# Fitting an antibody Fv to an ANR family transcriptional regulator

This ANR family transcriptional regulator from Enterobacteriaceae offers a largely helical surface where hydrophobic side chains sit among charged ones. A binder has to cover the greasy parts without burying a charge that lacks a partner.

Target: MAVYVQESTASSKASPFMSYAFKAVMAEKRGDFQKAAEIWSKALFLSSVVVNREWAGIRIEFCANAARRGWGVVGESEGV

Starting Fv: VH: QVQLQESGPGLVKPSETLSLTCTVSGFSISNYAHHWVRQAPGKGLEWLGVILKAGITFYNTPFTSRLTISVDTSKNQFSLKLSSVTAADTAVYYCARSESSPLDHWGQGTLVTVSS VL: EIVLTQSPDFQSVTPKEKVTITCRASQSVSNYLHWYQQKPDQSPKLLIKHATTLQSGIPSRFSGSGSGTDFTLTINSLEAEDAATYYCQQALEIPLTFGQGTKLEIK

The two are predicted to dock like this:
């Protein structure tokens, strides 16, 4: 793994994809896959970049399937 | 051509449910996001909400308890229901579509008056 | 939610003049800002997307600039049919929000 030192003044957090994608990843890490799918849907909806839309679509399907199969923990973690 | 057309009653009584339908043509309804926007007489535009592919909806905060947006792909239609209306809900209602966030095509609008 | 404030609310203008309309966001929206034109008794029409990109079919006298919190719509040589109300709209976050509008009239 590369050690990454970022000049954090970059405006990458200003895009709707990046803002919602970060929140969606945090929900995935908590195992709240239903919430993660909802947040990825916001990222998909607001993004105009094809690669990001395709990636969000993949994550929506993964999270929806994970939630349907009961993977992860719901109700015991702090939701977003 | 891409076309969207609102339809529904132009007069609704207070406390009742306002119900509108948007009929689309020239494109597949399932390939776009579908929005409702309203404009009170002499006022600006107010975004009400959107329904995405697969039926996911997002509503503007003041409307979360009263607004339902739905889609019927077999009829190329999407709909708005706004419950418990008051005179403040009198407006021209527009349907619109987007691929992402710009609303690139709009219906012509339909005036709905809430009055006794 | 993000509030968009347009200036001026109203402007009476002479044909052939250059017109500028501003939109200020309560927080940065990067370039996720769109402009619409609404002629009297008509529905809104998309003019400019992502701050600067002219929508297909829109005359080149319209242009957009800005990023972050401060945006400008410019009509380089005003024509009579440009009498309308103009709205900015942000698309950084839900709910989507519009500015209050700027009405242009011809002298």
């Amino acid at each position: 793994m590369a050690v990454y030192v970022q000049e954090s003044t970059a405006s990458s957090k200003a895009s709707p994809f990046m803002s919602y994608a970060f929140k969606a990843v945090m929900a995935e890490k908590r195992g709240d896959f239903q919430k993660a799918a909802e947040i990825w849907s916001k990222a998909l909806f607001l993004s105009s970049v094809v690669v990001n839309r395709e990636w969000a679509g993949i994550r929506i399907e993964f999270c929806a399937n994970a939630a349907r199969r009961g993977w992860g923990v719901v109700g015991e973690s702090e939701g977003v | 051509q891409v076309q969207l057309q609102e339809s529904g009653p132009g007069l609704v009584k207070p406390s009742e449910t306002l119900s509108l339908t948007c009929t689309v043509s020239g494109f597949s309804i399932s390939n776009y996001a579908h929005h409702w926007v309203r404009q009170a007489p002499g006022k600006g535009l107010e975004w009400l909400g959107v329904i995405l592919k697969a039926g996911i909806t997002f509503y503007n905060t003041p409307f979360t308890s009263r607004l339902t947006i739905s889609v019927d792909t077999s009829k190329n239609q999407f709909s708005l229901k706004l419950s418990s209306v008051t005179a403040a809900d009198t407006a021209v209602y527009y349907c619109a579509r987007s691929e992402s966030s710009p609303l690139d095509h709009w219906g012509q609008g339909t005036l709905v008056t809430v009055s006794s | 939610e993000i509030v968009l404030t347009q200036s001026p609310d109203f402007q009476s203008v002479t044909p052939k003049e250059k017109v500028t309309i501003t939109c200020r966001a309560s927080q940065s929206v990067s370039n996720y800002l769109h402009w619409y034109q609404q002629k009297p008794d008509q529905s809104p029409k998309l003019l400019i997307k992502h701050a600067t990109t002219l929508q297909s079919g829109i005359p080149s006298r319209f242009s957009g600039s800005g990023s972050g919190t401060d945006f400008t719509l410019t009509i380089n040589s005003l024509e009579a049919e440009d009498a309308a109300t103009y709205y900015c709209q942000q698309a950084l976050e839900i709910p989507l929000t519009f500015g209050q509008g700027t009405k242009l009239e011809i002298k």

Numbering is sequential along each chain, not by an antibody scheme. All structures and binding effects here are computed, and confirming them would take experiments. Each step is compared with the template, meaning the best design so far.

## Step 1: heavy-chain L52V + light-chain I94L

This pair is predicted to be beneficial and becomes the template. The starting design has no reliable pose, but now heavy-chain Val52 in CDR-H2 rests against target Phe45. Light-chain Leu94 in CDR-L3 meets target Lys42, Phe45 and Leu46, and its backbone hydrogen-bonds to target Tyr20. Hydrophobic fit probably improves, though neither change is isolated.

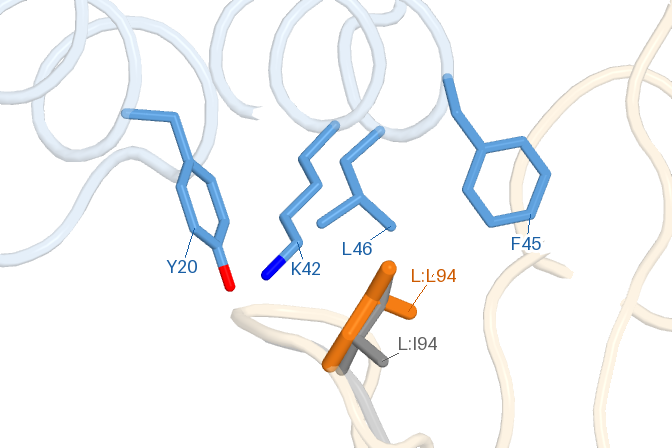
Light-chain I94L (old side chain gray, new orange) with target Tyr20, Lys42, Phe45 and Leu46 (blue). These views use one predicted model apiece and draw its polar contacts as dashes; the text goes by what most predictions agree on, which may be fewer bonds.

## Step 2: light-chain L92E

Predicted binding is weaker with glutamate. Leu92 in CDR-L3 lies along target Ala14, Ser15 and Pro16, whereas the variant cannot be placed reliably. That uncharged stretch probably offers a carboxylate little compensation for shedding water.

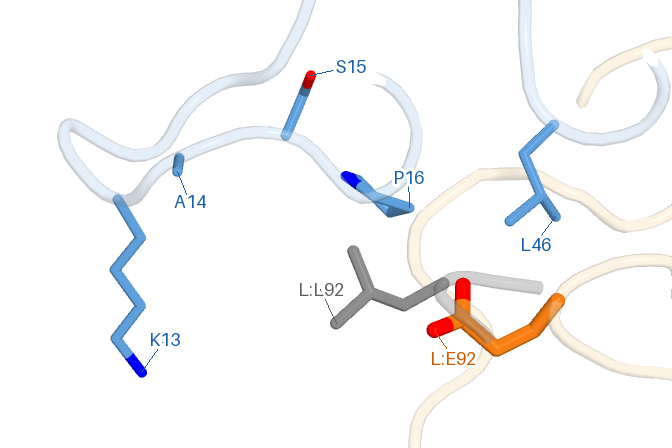
Light-chain L92E beside target Ala14, Ser15 and Pro16.

## Step 3: heavy-chain V52K + I56T + S98F

This variant is expected to be a much weaker binder, and its pose is uncertain. In the template, CDR-H2 Val52 and Ile56 touch target Phe45 and Ser41 respectively, while CDR-H3 Ser98 grazes Phe45. Added charge and bulk around that ring may be responsible.

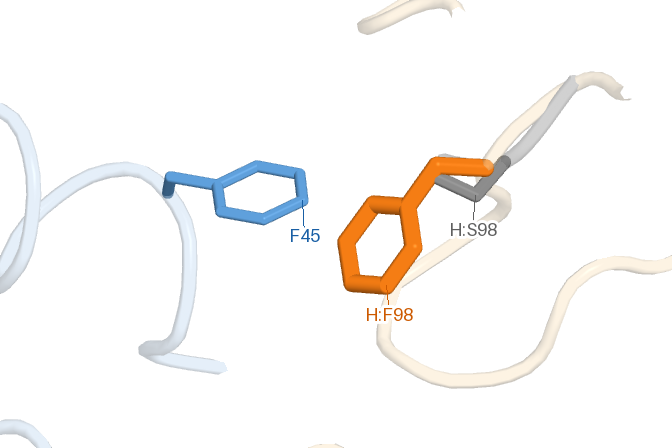
Heavy-chain S98F, overlaid on the template's pose, near target Phe45.

## Step 4: heavy-chain S100D + light-chain L92Y + L94I

Together these are predicted to be strongly deleterious. Both CDR-L3 leucines, which cover target Pro16 and Phe45, change shape, and CDR-H3 gains a charge at the edge of Phe45. With no dependable pose, the causes cannot be separated.

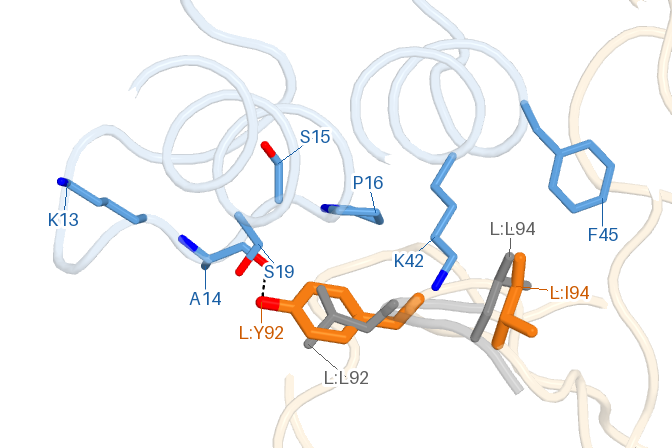
Light-chain L92Y + L94I with target Pro16, Lys42 and Phe45.

## Step 5: heavy-chain S100D + S101P + light-chain L94I

By the model, this variant is far less likely to bind, and no clear pose emerges. The two CDR-H3 serines only brush target Phe45 and Leu46, but proline could restrict their loop. Replacing the well-packed light-chain Leu94 may also contribute.

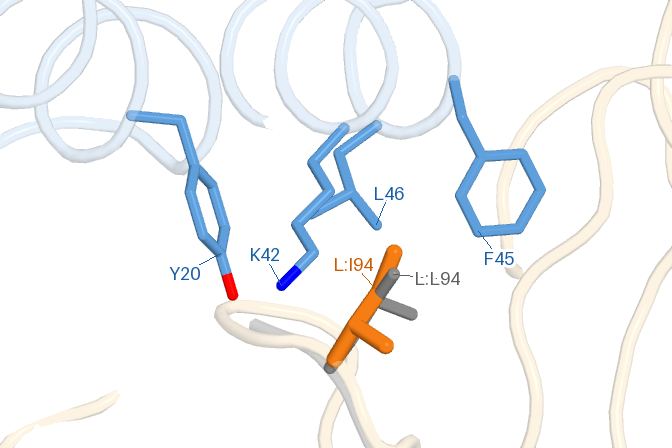
Light-chain L94I among target Tyr20, Lys42, Phe45 and Leu46.

## Step 6: heavy-chain V52S + F58H + light-chain L96Q

Predicted binding is much weaker, with the pose unresolved. In the template, heavy-chain Val52 contacts target Phe45, heavy-chain Phe58 leans on target Ser41 and Lys42, and light-chain Leu96 just reaches target Leu46. All three become more polar, which plausibly erodes the hydrophobic cover over this helix.

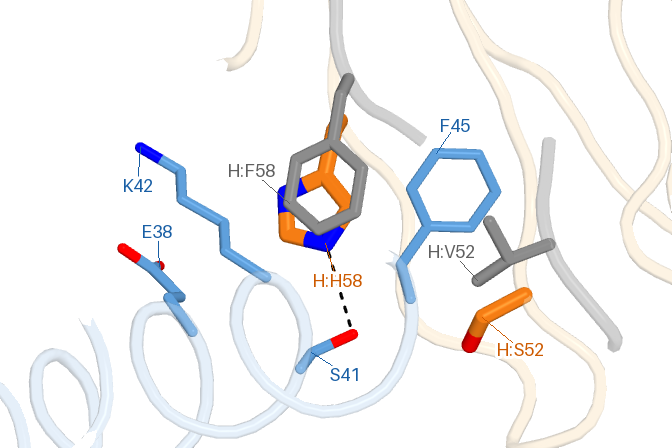
Heavy-chain V52S + F58H with target Ser41, Lys42 and Phe45.

## Step 7: heavy-chain H35N + F58Y

The pair is predicted to be deleterious and leaves the pose in doubt. His35 in CDR-H1 skims target Phe45, and Phe58 in CDR-H2 sits against target Ser41 and Lys42. Either the lost imidazole or the added hydroxyl could matter.

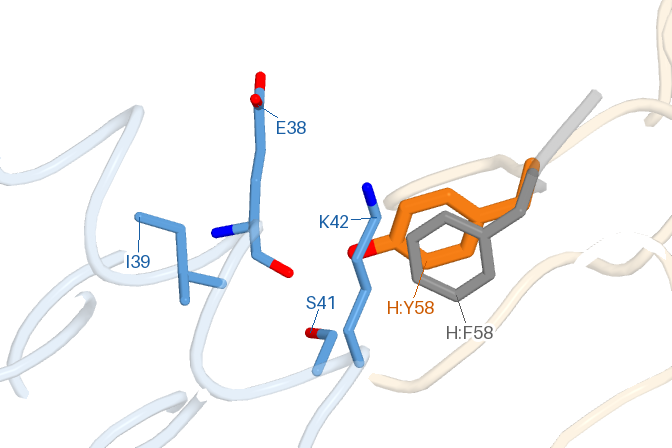
Heavy-chain F58Y near target Glu38, Ser41 and Lys42.

## Step 8: light-chain L92N + L94I

A weaker binder is expected, again without a trustworthy pose. Asparagine is close to leucine in size but polar, so it may suit target Pro16 less well. The accompanying loss of light-chain Leu94 clouds that reading.

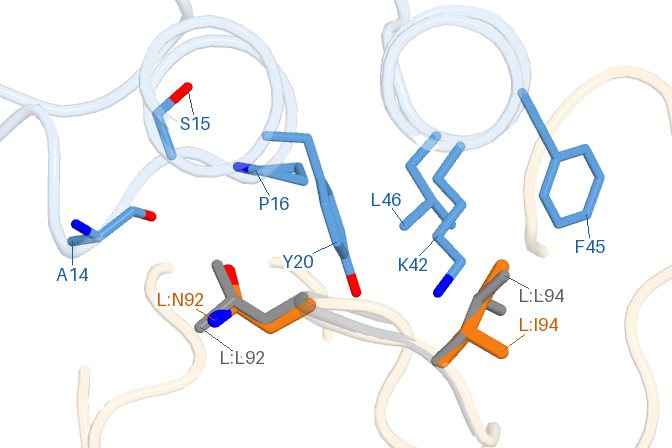
Light-chain L92N + L94I, overlaid on the template's pose, with target Pro16, Lys42 and Phe45.

## Step 9: heavy-chain V52F + light-chain S30R + L94I

Predicted binding is much stronger, and all three changes enter the template. The pose shifts, with heavy-chain Phe52 spanning target Ser41 as well as Phe45. Light-chain Arg30 in CDR-L1 lies against target Pro16, where serine met Thr9 and Ala14. Light-chain Ile94 keeps only target Lys42.

Elsewhere, heavy-chain His35 closes on target Phe45 and heavy-chain Lys53 reaches target Gly57 and Ile60, while heavy-chain Ala33, Val50 and Ile56 give up contacts. The larger aromatic face may help reseat the Fv, but no single change can take the credit.

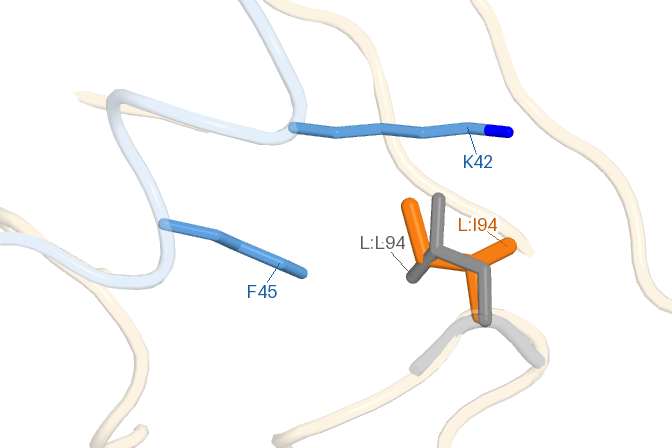
Light-chain L94I with target Lys42 and Phe45, the earlier binder overlaid on the new pose.

## Step 10: heavy-chain S100D

Aspartate is predicted to be neutral, so the template keeps serine. Either residue only grazes the target around Phe45 and Ser47, which may explain the tolerance. Heavy-chain Lys53, Phe58 and Glu99 lose some packing at no evident cost.

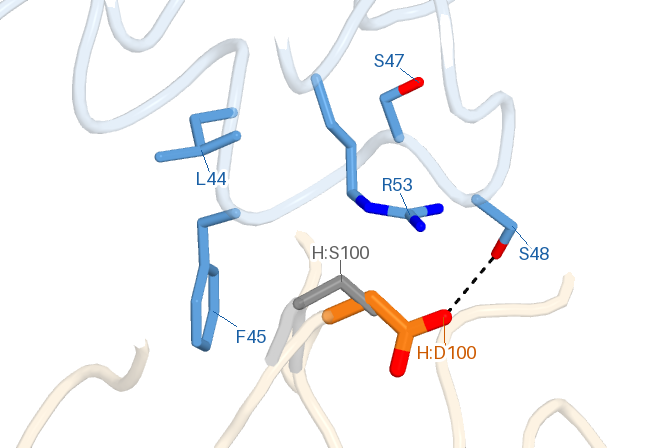
Heavy-chain S100D near target Phe45, Ser47 and Arg53.

## Step 11: light-chain I94L

Restoring leucine is predicted to be beneficial, and it is carried forward. Ile94 presses on target Lys42, whereas Leu94 merely brushes target Phe45, and heavy-chain Phe58 loses target Ser41. These contacts do not explain the gain.

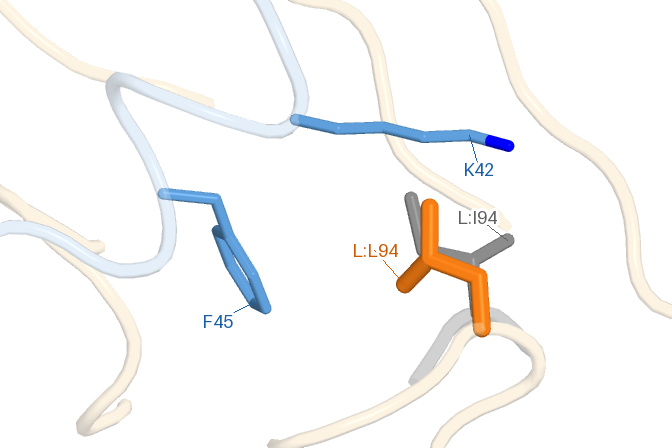
Light-chain I94L beside target Lys42 and Phe45.

## Step 12: light-chain Y32V

With valine, the Fv is expected to be a far weaker binder. Tyr32 in CDR-L1 bridges target Pro16 and Leu46 and hydrogen-bonds to the Leu46 backbone. Valine seems too short for either job, scarcely reaching Leu46. Light-chain Ala91 gains target Phe45, while heavy-chain Glu99 loses packing against target Arg53.

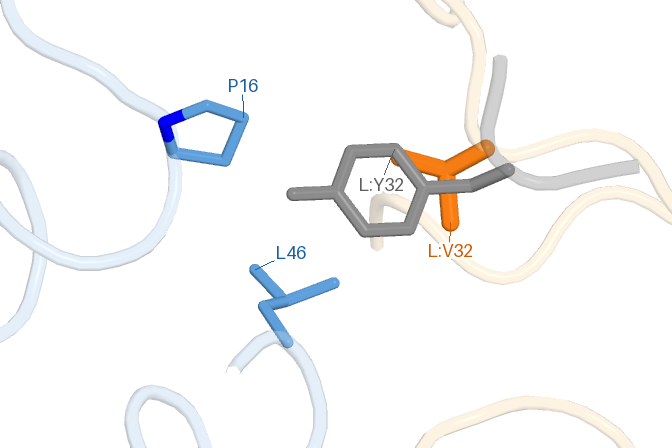
Light-chain Y32V with target Pro16 and Leu46.

## Step 13: light-chain Y32L

Leucine is also predicted to be strongly deleterious. It keeps contact with target Pro16 and Leu46 but cannot make the hydrogen bond, and heavy-chain Lys53 slips off target Ile60. Hydrophobic contact alone appears insufficient, pointing to tyrosine's hydroxyl, its ring or both.

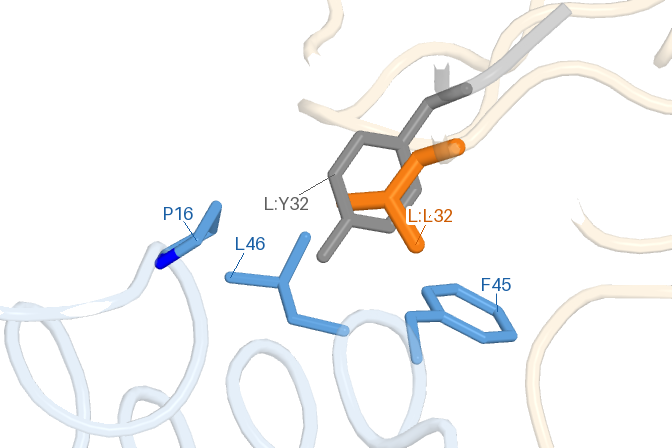
Light-chain Y32L with target Pro16, Phe45 and Leu46.

## Step 14: heavy-chain E99R + light-chain Y32R

The double arginine variant is much less likely to bind, by the model. Light-chain Arg32 retains the hydrogen bond to target Leu46 but loses tyrosine's packing. In CDR-H3, Glu99's salt bridge to target Arg53 gives way to a backbone hydrogen bond and a probably repulsive pairing of positive charges. A new salt bridge from heavy-chain Lys53 to target Glu61 does not make up the difference.

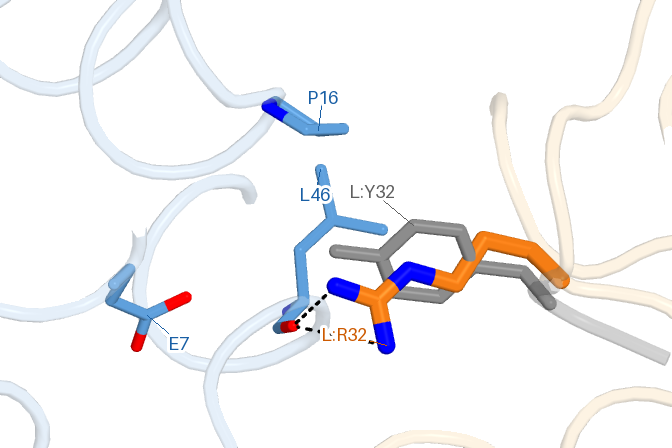
Light-chain Y32R near target Glu7, Pro16 and Leu46.

## Step 15: heavy-chain S100T + S101P + light-chain R30S

Predicted binding is far weaker, and no convincing pose remains. In the template, heavy-chain Ser101 nestles against target Phe45, their backbones sharing a hydrogen bond. Proline, rigid and lacking an amide hydrogen, could disrupt this. Shortening light-chain Arg30 may also uncover target Pro16.

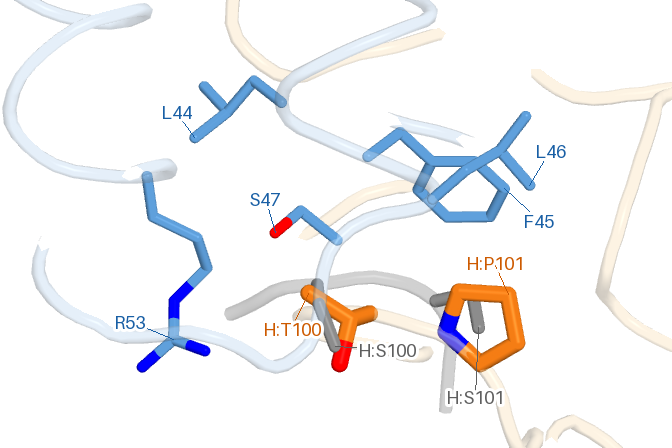
Heavy-chain S100T + S101P with target Phe45, Leu46 and Arg53.

## Step 16: heavy-chain A54Y + I56F

These CDR-H2 changes are predicted to be highly deleterious. Tyr54 meets target Leu44, Gly57, Ile60 and Glu61, where alanine made only glancing contacts. Phe56 keeps target Ala37 and Glu38 and adds Ser41, Ile60 and Ala64. However, heavy-chain Lys53 loses target Gly57, Ile60 and Glu61, so the rings may be displacing a useful neighbor.

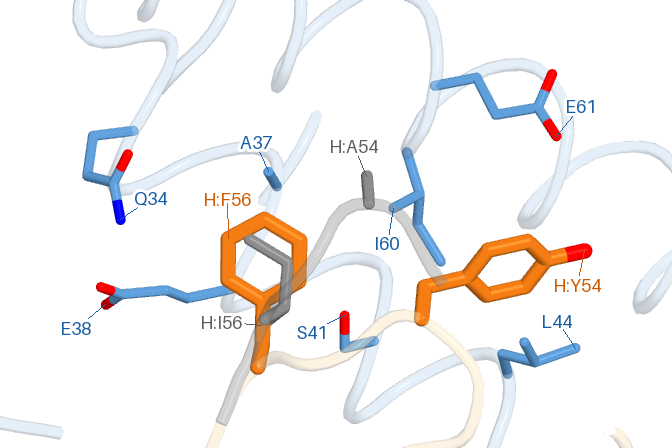
Heavy-chain A54Y + I56F with target Ala37, Leu44, Ile60 and Glu61.

## Step 17: heavy-chain F52Y + S98Y + light-chain Y32G

A much weaker binder is expected, with no settled pose. Glycine removes the light-chain side chain that holds target Pro16 and Leu46, which could suffice given steps 12 and 13. The heavy-chain tyrosines may also crowd target Phe45.

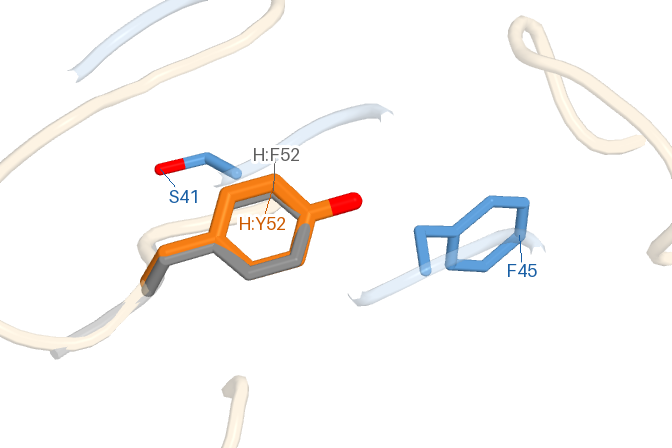
Heavy-chain F52Y beside target Ser41 and Phe45.

## Step 18: heavy-chain S100T + S101P + light-chain L92Y

Predicted binding is weaker, and the pose moves. Heavy-chain Pro101 touches target Phe45 and Leu46 but loses the hydrogen bond to the Phe45 backbone, although heavy-chain Thr100 supplies another. Light-chain Tyr92 keeps target Pro16, adds Lys13 and hydrogen-bonds to the Ala14 backbone. Heavy-chain Lys53 again loses its packing, which may offset these gains.

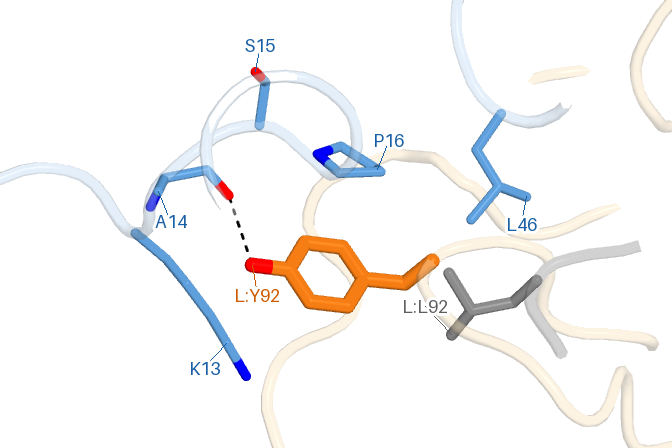
Light-chain L92Y with target Lys13, Ala14 and Pro16.

## What this target wants from a binder

The best design comes from step 11 and carries heavy-chain L52F + light-chain S30R + I94L. Its interface is confidently modelled, and predicted binding is much stronger than at the start.

Final Fv: VH: QVQLQESGPGLVKPSETLSLTCTVSGFSISNYAHHWVRQAPGKGLEWLGVIFKAGITFYNTPFTSRLTISVDTSKNQFSLKLSSVTAADTAVYYCARSESSPLDHWGQGTLVTVSS VL: EIVLTQSPDFQSVTPKEKVTITCRASQSVRNYLHWYQQKPDQSPKLLIKHATTLQSGIPSRFSGSGSGTDFTLTINSLEAEDAATYYCQQALELPLTFGQGTKLEIK

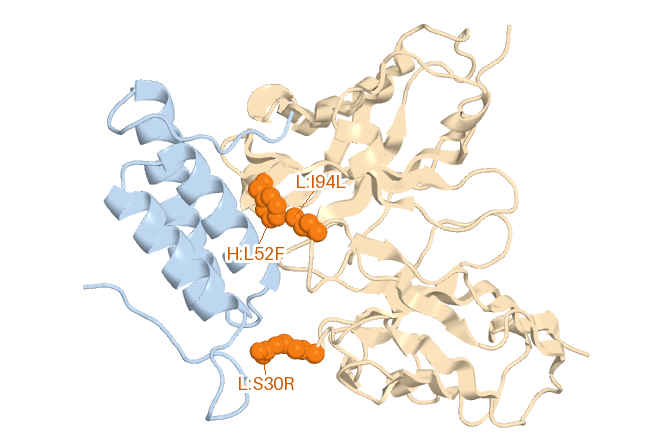
The final complex, target pale blue and binder pale orange, with side chains that differ from the start as orange spheres.

The predictions favor surrounding target Phe45 with uncharged residues: heavy-chain Phe52, His35 and Ser101, with its backbone hydrogen bond, plus light-chain Leu96. At target Pro16 and Leu46 they favor light-chain Tyr32, which both packs and hydrogen-bonds, with light-chain Arg30 and Leu92 also covering the proline. At the rim, heavy-chain Glu99 pairs with target Arg53, while heavy-chain Lys53, Ile56 and Phe58 lie along the helices.

Single changes support light-chain Tyr32 over aliphatic residues, Leu92 over glutamate and Leu94 over isoleucine, and suggest that heavy-chain position 100 tolerates aspartate. Less certainly, because the changes come in groups, the predictions favor avoiding polar replacements at heavy-chain 52 and 58, positive charge at 99, proline at 101 and paired aromatics at 54 and 56.